The target is the TraE/TraK family type IV conjugative transfer system protein of Enterobacter kobei.

Target sequence: MTQFAASFIYWRLNVTPENIDNNQKMILGFVPSAERDELKKALDIEAERIRKAGISTQFDTKEIRVMDDGSVQYSGVLKSSTTNGVIITPMKDQEKTYRLKLSYENGVINLHSFEELQPVSTTN

Starting nanobody, numbered sequentially along the chain: QVQLVESGGGLVQAGGSLRLSCAASGSIFDIALMGWYRQAPGKQRELVAAIPNGGFEIYADSVKGRFTLSRDNAKNTVYLQMNSLKPEDTAVYYCNVRQDRSYWGQGTQVTVSS

The two are predicted to dock like this:
């Protein structure tokens, strides 16, 4: 179960303007057709931001939690940079937590949601 | 409105290789996910490998490094090259195309003898 969550984390969070379209195709291929439009809207917004601002990201996972409802949380450090085509400028590392909702129905893997969680009470 | 024709199953000795093929016909969407599942007797059907159009393969941990999935979009065909086969790979292998719903092949038996 978590091995597939790791793949979604990889494709969603290790992106460049050059790979974003392919990475999003990988993700959307596992989304049920009835739910695809909603997740696609969120992914399209992110893809526009990545391309427009020349953003590249890499996620360094620090902690994985499997929740009681079967969702999986990934906490770690999102490293980002931006480029104008000449200069690459690193951005401040950010601690991030993401929650994925997955299911198996007769062995078929479904990705239902991929959301960023906002910190509520963190002193780390 | 999608039909799947599987081939390539059979009996093989442990350590051997087989190549499965699945030709899809009908209306194949750009976002179709194509791949292979397997079901051993008394077990749940499990994903073996899958590939979206224009994307990269994903594999179950139990087959990583031994199986290779590829896709020929001109023929709407996926191939599963299975190397270093083990008796625990014995199962019925089903082709799957997932787009507006899941479409399944009839299944092809793979039997790996020790």
């Amino acid at each position: 179960m978590t091995q597939f969550a790791a793949s979604f984390i990889y494709w969603r969070l290790n992106v460049t303007p050059e790979n974003i379209d392919n990475n999003q195709k990988m993700i959307l291929g596992f989304v049920p057709s009835a739910e695809r439009d909603e997740l696609k809207k969120a992914l399209d917004i992110e893809a526009e931001r990545i391309r427009k601002a020349g953003i590249s990201t890499q996620f360094d996972t620090k902690e994985i939690r499997v929740m009681d409802d079967g969702s999986v949380q990934y906490s770690g450090v999102l490293k980002s940079s931006t480029t104008n085509g000449v200069i690459i400028t690193p951005m401040k590392d950010q601690e991030k937590t993401y929650r994925l909702k997955l299911s198996y129905e007769n062995g078929v893997i479904n990705l239902h949601s991929f959301e960023e969680l906002q910190p509520v009470s963190t002193t780390n | 409105q999608v039909q799947l024709v599987e081939s390539g199953g059979g009996l093989v000795q442990a350590g051997g290789s087989l190549r499965l093929s699945c030709a899809a016909s009908g209306s194949i969407f750009d976002i179709a996910l194509m791949g292979w599942y397997r079901q051993a007797p008394g077990k749940q059907r499990e994903l073996v490998a899958a590939i979206p159009n224009g994307g990269f393969e994903i594999y179950a941990d139990s087959v990583k490094g031994r199986f290779t999935l590829s896709r020929d979009n001109a023929k709407n065909t996926v191939y599963l090259q299975m190397n270093s086969l083990k008796p625990e790979d014995t199962a019925v292998y089903y082709c799957n195309v997932r787009q507006d719903r899941s479409y399944w092949g009839q299944g092809t038996q793979v039997t790996v003898s020790s």

All structures and changes in binding described here are computed predictions rather than measurements.

## Mutant I31->K

The mutation I31->K puts a positive charge in CDR1 of the starting nanobody, a baseline with no reliably modelled position on the target. Computed binding goes down. The mutant cannot be placed either, so no contact explains the decline.

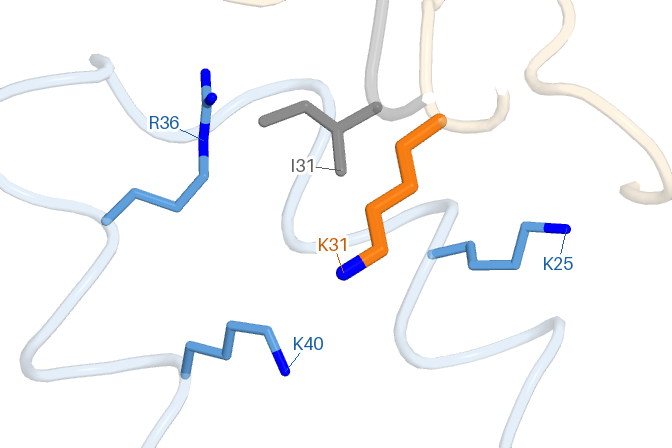
I31->K with target K25, R36 and K40; the old side chain is gray, the new one orange and target residues blue. Throughout, dashed lines are the polar contacts of just the one model drawn; some don't hold up in repeat predictions, and the text doesn't count them.

## Mutant G54->D, F56->Q

In CDR2, G54->D and F56->Q introduce polar side chains at positions with no known partners. The pair is computed to be unfavorable. The complex remains undefined, and the two effects cannot be separated.

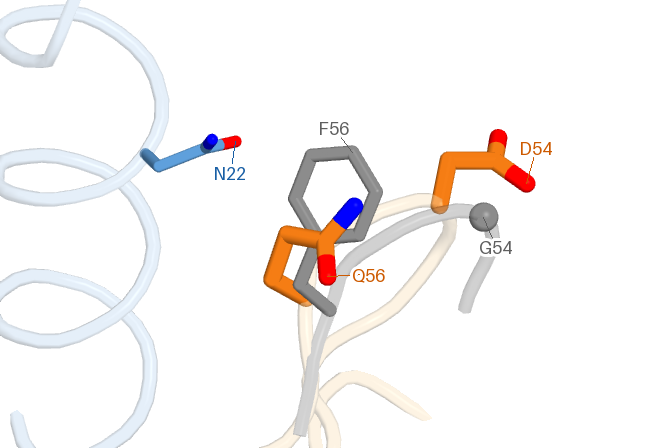
G54->D and F56->Q with target N22, the old binder superimposed on the new pose.

## Mutant N53->Y

N53->Y exchanges a small CDR2 amide, also without assigned contacts, for an aromatic ring. This is expected to reduce affinity. No dependable binding mode emerges to suggest why.

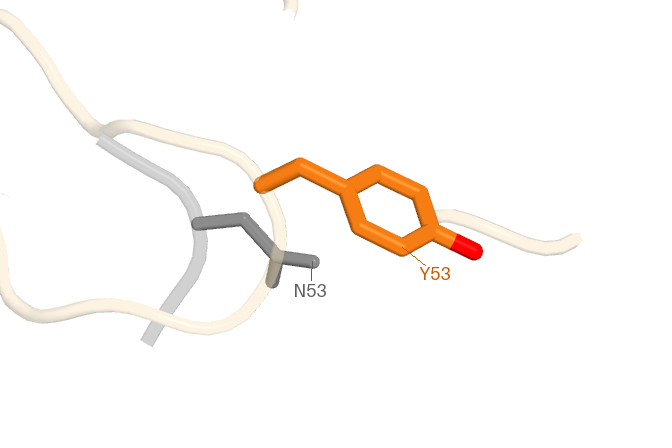
N53->Y, with no target residue near enough to show.

## Mutant Y59->K, Q99->N

Y59->K in CDR2 accompanies Q99->N in CDR3; neither original residue has established contacts. Computed binding falls. The interface is still unresolved, and the starting sequence remains the baseline.

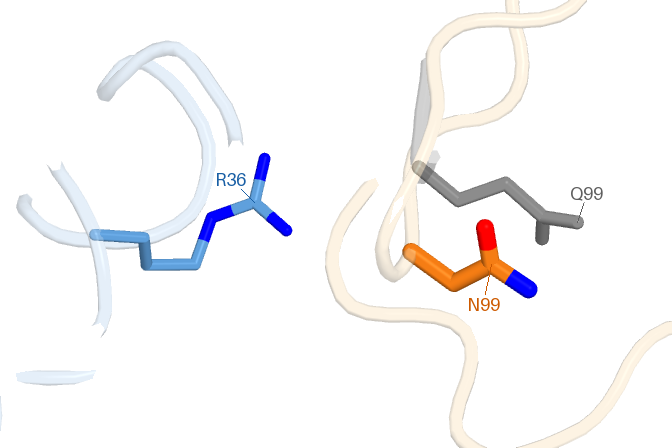
Q99->N beside target R36.

## Mutant I51->V, F56->P

I51->V and F56->P shrink two CDR2 residues whose partners are unknown. Together they are expected to enhance affinity greatly, and the mutant becomes the baseline.

A defined complex now appears, with binder P56 resting against target W11 and N22, while binder V51 makes no consistent contact. Proline restricts the backbone and offers a compact nonpolar ring, so it may shape the loop to fit beside the tryptophan. An indirect contribution from V51 cannot be excluded.

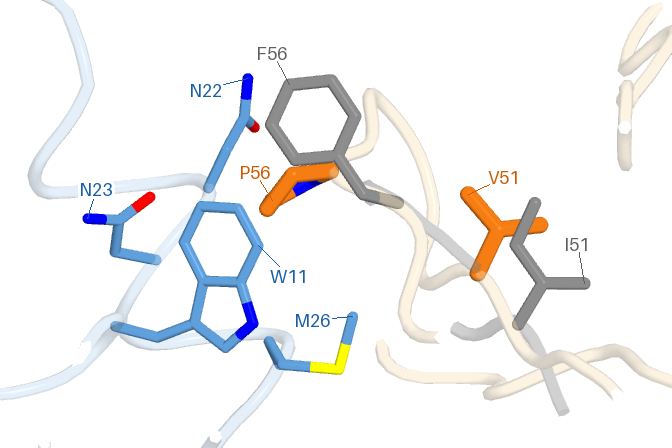
I51->V and F56->P with target W11, N22, N23 and M26.

## Mutant D100->N

D100->N neutralizes a CDR3 residue that forms a backbone hydrogen bond with target S33. The mutation is computed to be strongly unfavorable. The nanobody loses its defined placement. Asparagine could make the same backbone bond, so that contact alone does not explain the loss; the carboxylate may help organize the loop.

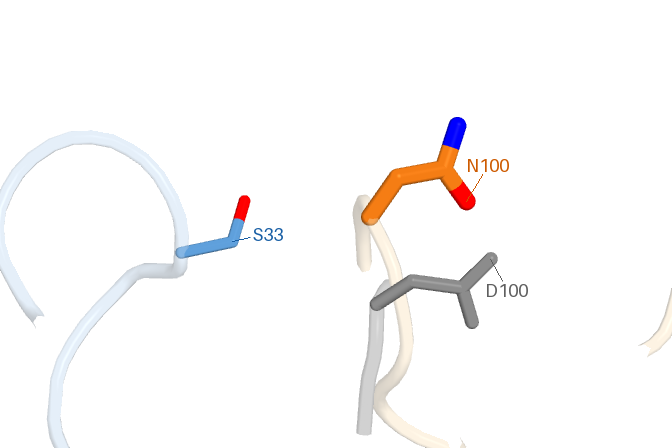
D100->N beside target S33.

## Mutant G55->V, P56->F

G55->V and P56->F enlarge adjacent CDR2 residues: the glycine grazes target N22, and the proline contacts target W11 and N22. Computed binding drops sharply, and no reliable complex remains. Both mutations alter backbone preferences and add bulk, so either could distort the loop.

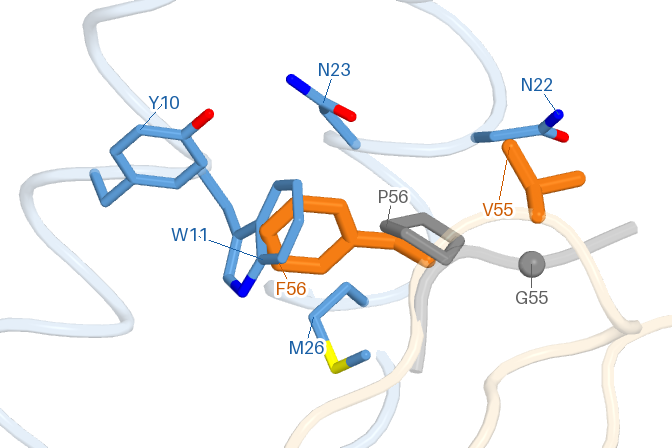
G55->V and P56->F overlaid on the earlier pose, with target Y10, W11, N22, N23 and M26.

## Mutant I58->V

I58->V shortens a CDR2 side chain lying against target F4, S7, M26 and F30. Predicted affinity is essentially unchanged, and the baseline is kept.

Binder V58 touches target W11 and M26. Binder N53 gains a backbone hydrogen bond to target K25, binder P56 shifts from target W11 to M26, and binder D61 loses its backbone bond to target Q3. These gains and losses plausibly cancel.

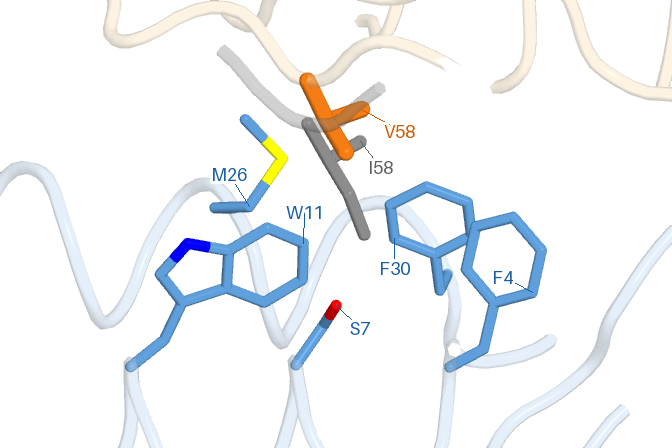
I58->V among target F4, S7, W11, M26 and F30.

## Mutant L33->R

In CDR1, L33->R replaces a leucine seated against target G29 and F30. A large reduction in affinity is expected. The mutant has no well-defined position, probably because a long, charged side chain is poorly accommodated on this close, nonpolar surface.

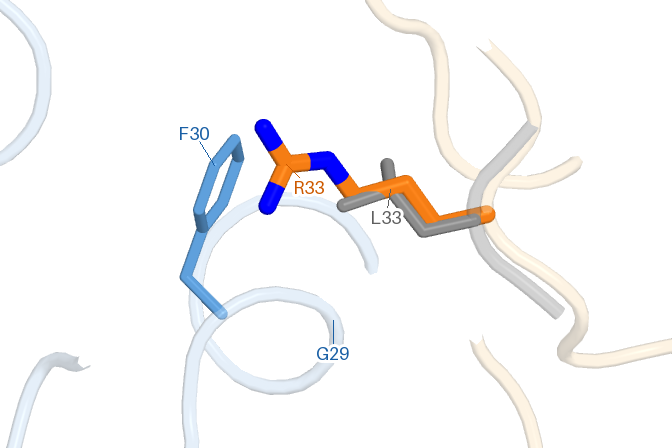
L33->R overlaid on the earlier pose, with target G29 and F30.

## Mutant P56->F, Q99->I

P56->F replaces the proline adjoining target W11 and N22, while Q99->I changes a CDR3 residue with a backbone hydrogen bond to target R36. The combination is computed to be highly unfavorable. The binding mode becomes uncertain, and the cost cannot be assigned to either mutation alone.

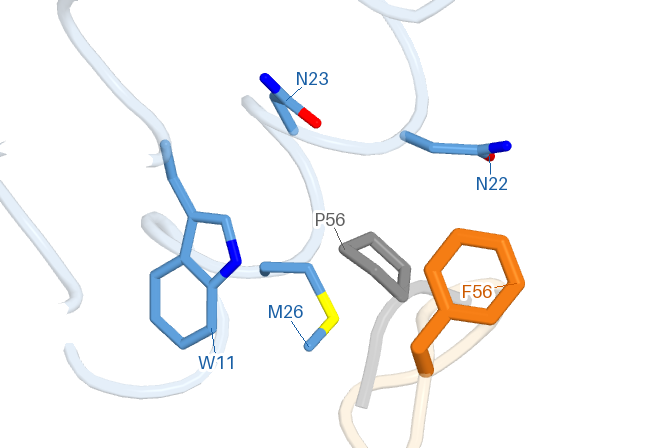
P56->F with target W11, N22, N23 and M26.

## Mutant I58->Y

I58->Y introduces an aromatic ring where isoleucine meets target F4, S7, M26 and F30. Computed binding goes up, and Y58 joins the baseline.

The tyrosine lies against target F4, S7 and W11. Binder P56 adds contact with target M26, although binder D61 loses its backbone bond to target Q3. A broad ring probably complements this aromatic helical face better than isoleucine or valine does.

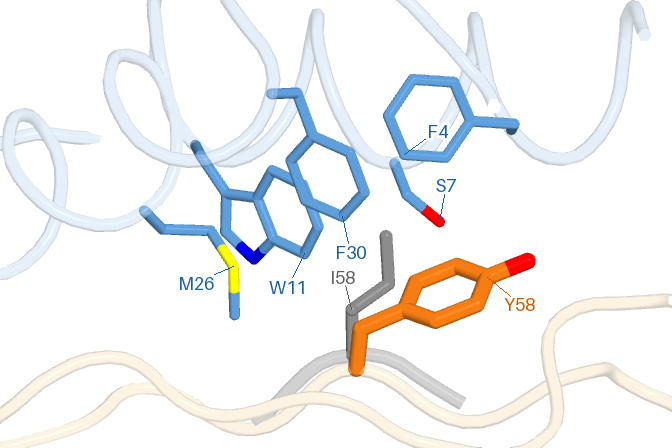
I58->Y among target F4, S7, W11, M26 and F30.

## Mutant P56->F alongside Y58

P56->F is now made alone, at a proline touching target W11, N22 and M26. It is expected to reduce affinity.

Phenylalanine keeps those partners, but the salt bridge from binder D30 to target K25 disappears, as does the backbone bond from binder G54 to target N22. Binder R98 gains a hydrogen bond to the target G29 backbone but approaches the like-charged target R36. The cost therefore seems to arise from shifts elsewhere in the interface.

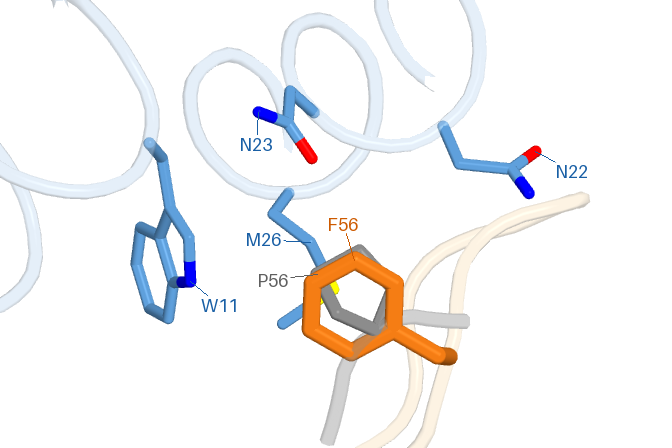
P56->F beside target W11, N22, N23 and M26.

## Mutant D30->T

D30->T removes the CDR1 carboxylate that forms a salt bridge with target K25. Computed binding goes down steeply, and the nanobody can no longer be placed reliably. Neutral threonine cannot replace the charge pair, which suggests that it helps anchor the loop.

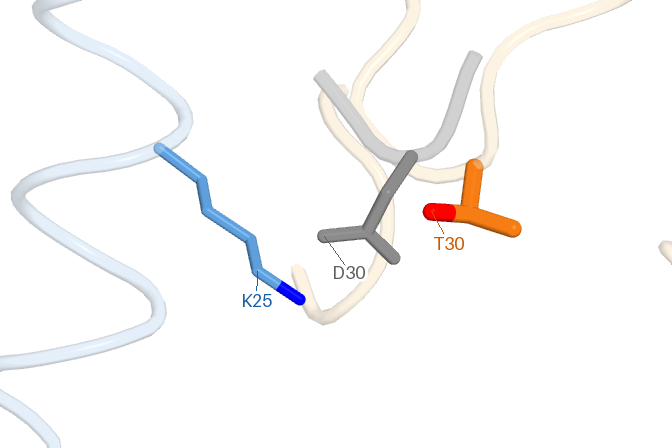
D30->T overlaid on the earlier pose, with target K25.

## Mutant P52->A

P52->A replaces a CDR2 proline in contact with target K25 and M26. The mutation is computed to be favorable and is carried into the baseline.

Alanine retains both partners. Binder L33 now also reaches target M26, while binder P56 loses contact with target N22. A smaller, less constrained residue may let the loops settle more closely around the methionine.

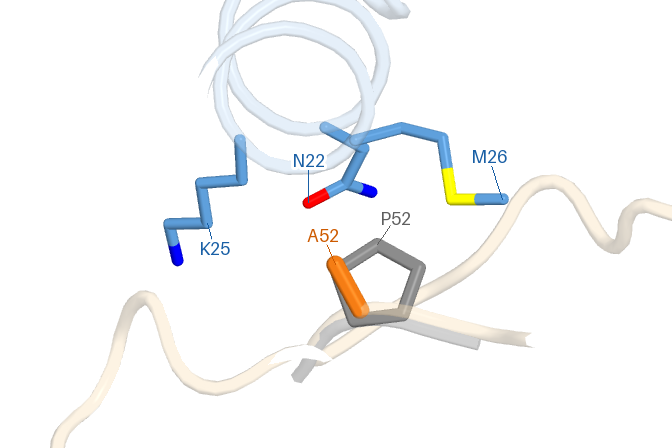
P52->A with target N22, K25 and M26.

## Mutant G54->R, D100->A

G54->R and D100->A alter residues that make backbone hydrogen bonds to target N22 and S33, respectively. The pair is expected to reduce affinity markedly, and no clear binding mode survives. Lost glycine flexibility, added bulk or removal of the carboxylate could be responsible. The last would agree with D100->N, but is not isolated here.

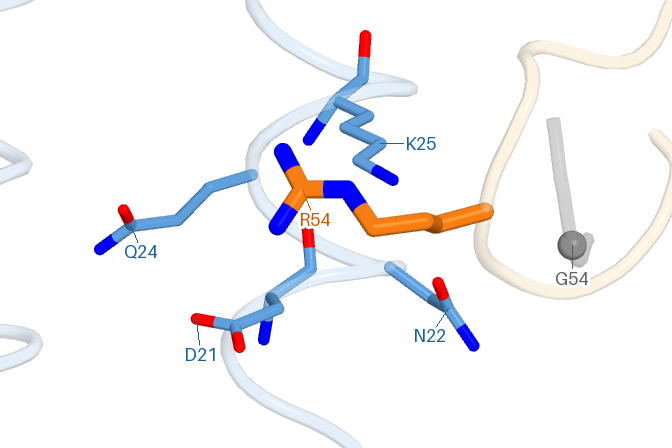
G54->R overlaid on the earlier pose, with target D21, N22, Q24 and K25.

## Mutant R98->H

R98->H shortens a CDR3 arginine that leans on target F30 and hydrogen-bonds to target N110 and the backbones of target F30 and I109. Computed binding falls substantially, leaving the complex poorly defined. Histidine probably lacks the reach and the array of hydrogen-bond donors needed to bridge these sites.

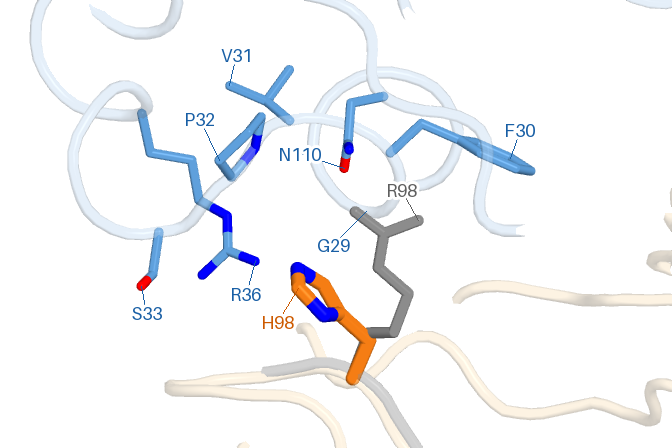
R98->H overlaid on the earlier pose, with target G29, F30, V31, P32, S33, R36 and N110.

## Mutant P56->F alongside A52 and Y58

In this baseline, P56->F replaces a proline resting on target W11 and M26. The mutation is computed to be strongly unfavorable.

Phenylalanine contacts target N22, N23 and M26, leaving W11. Binder D30, I31 and L33 lose their respective contacts with target K25, R36 and M26. Binder L47 gains target I109, but binder R98 again nears the positive target R36. The recurring changes suggest that proline supports a geometry that suits the neighboring loops.

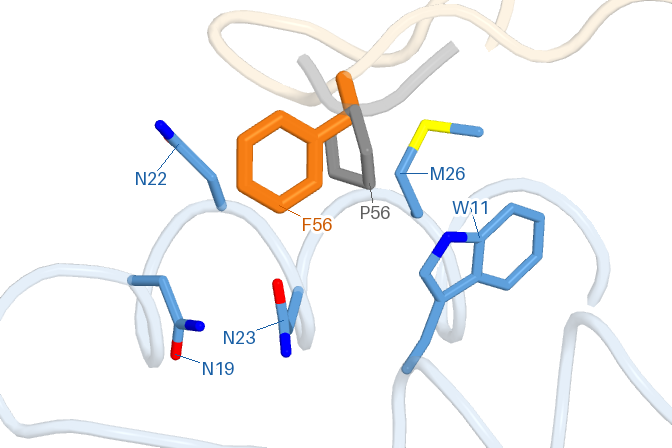
P56->F with target W11, N19, N22, N23 and M26.

## The resulting design and the target's preferences

The best design carries I51->V, P52->A, F56->P and I58->Y, and its predicted binding is far better than that of the starting nanobody.

Final sequence: QVQLVESGGGLVQAGGSLRLSCAASGSIFDIALMGWYRQAPGKQRELVAAVANGGPEYYADSVKGRFTLSRDNAKNTVYLQMNSLKPEDTAVYYCNVRQDRSYWGQGTQVTVSS

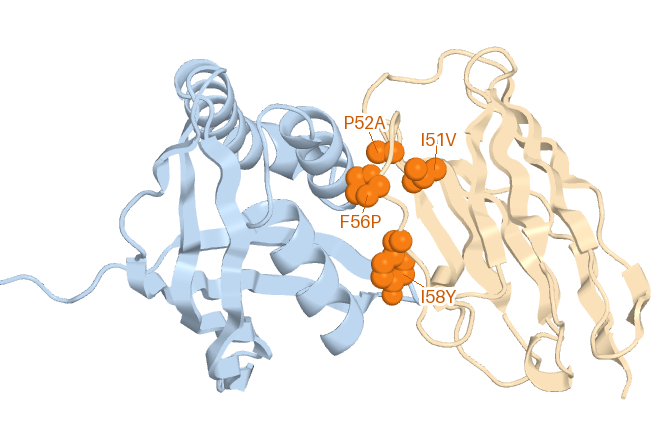
The final complex, with the target pale blue, the binder pale orange and side chains that differ from the start as orange spheres.

The predictions favor a compact CDR2 against the target's helices. Binder position 52 suits a small alanine beside target K25 and M26, and position 56 a proline against target W11 and M26. Position 58 suits tyrosine, which covers target F4, S7 and W11 and, in the final model, hydrogen-bonds to target Q3. The contribution of binder V51 remains unresolved.

Around this core, the predictions favor keeping the binder's acidic D30 opposite target K25, nonpolar L33 against target M26, G29 and F30, long hydrogen-bonding R98 among target F30, I109 and N110, and aspartate at position 100 near target S33. Binder framework residues Y37 and W104 cover target V108, and L47 meets target F30, though no mutant tests them.

The changes the predictions disfavor are phenylalanine in place of binder P56, arginine in the nonpolar contact at L33, neutralization of D30 or D100, and shortening R98 to histidine.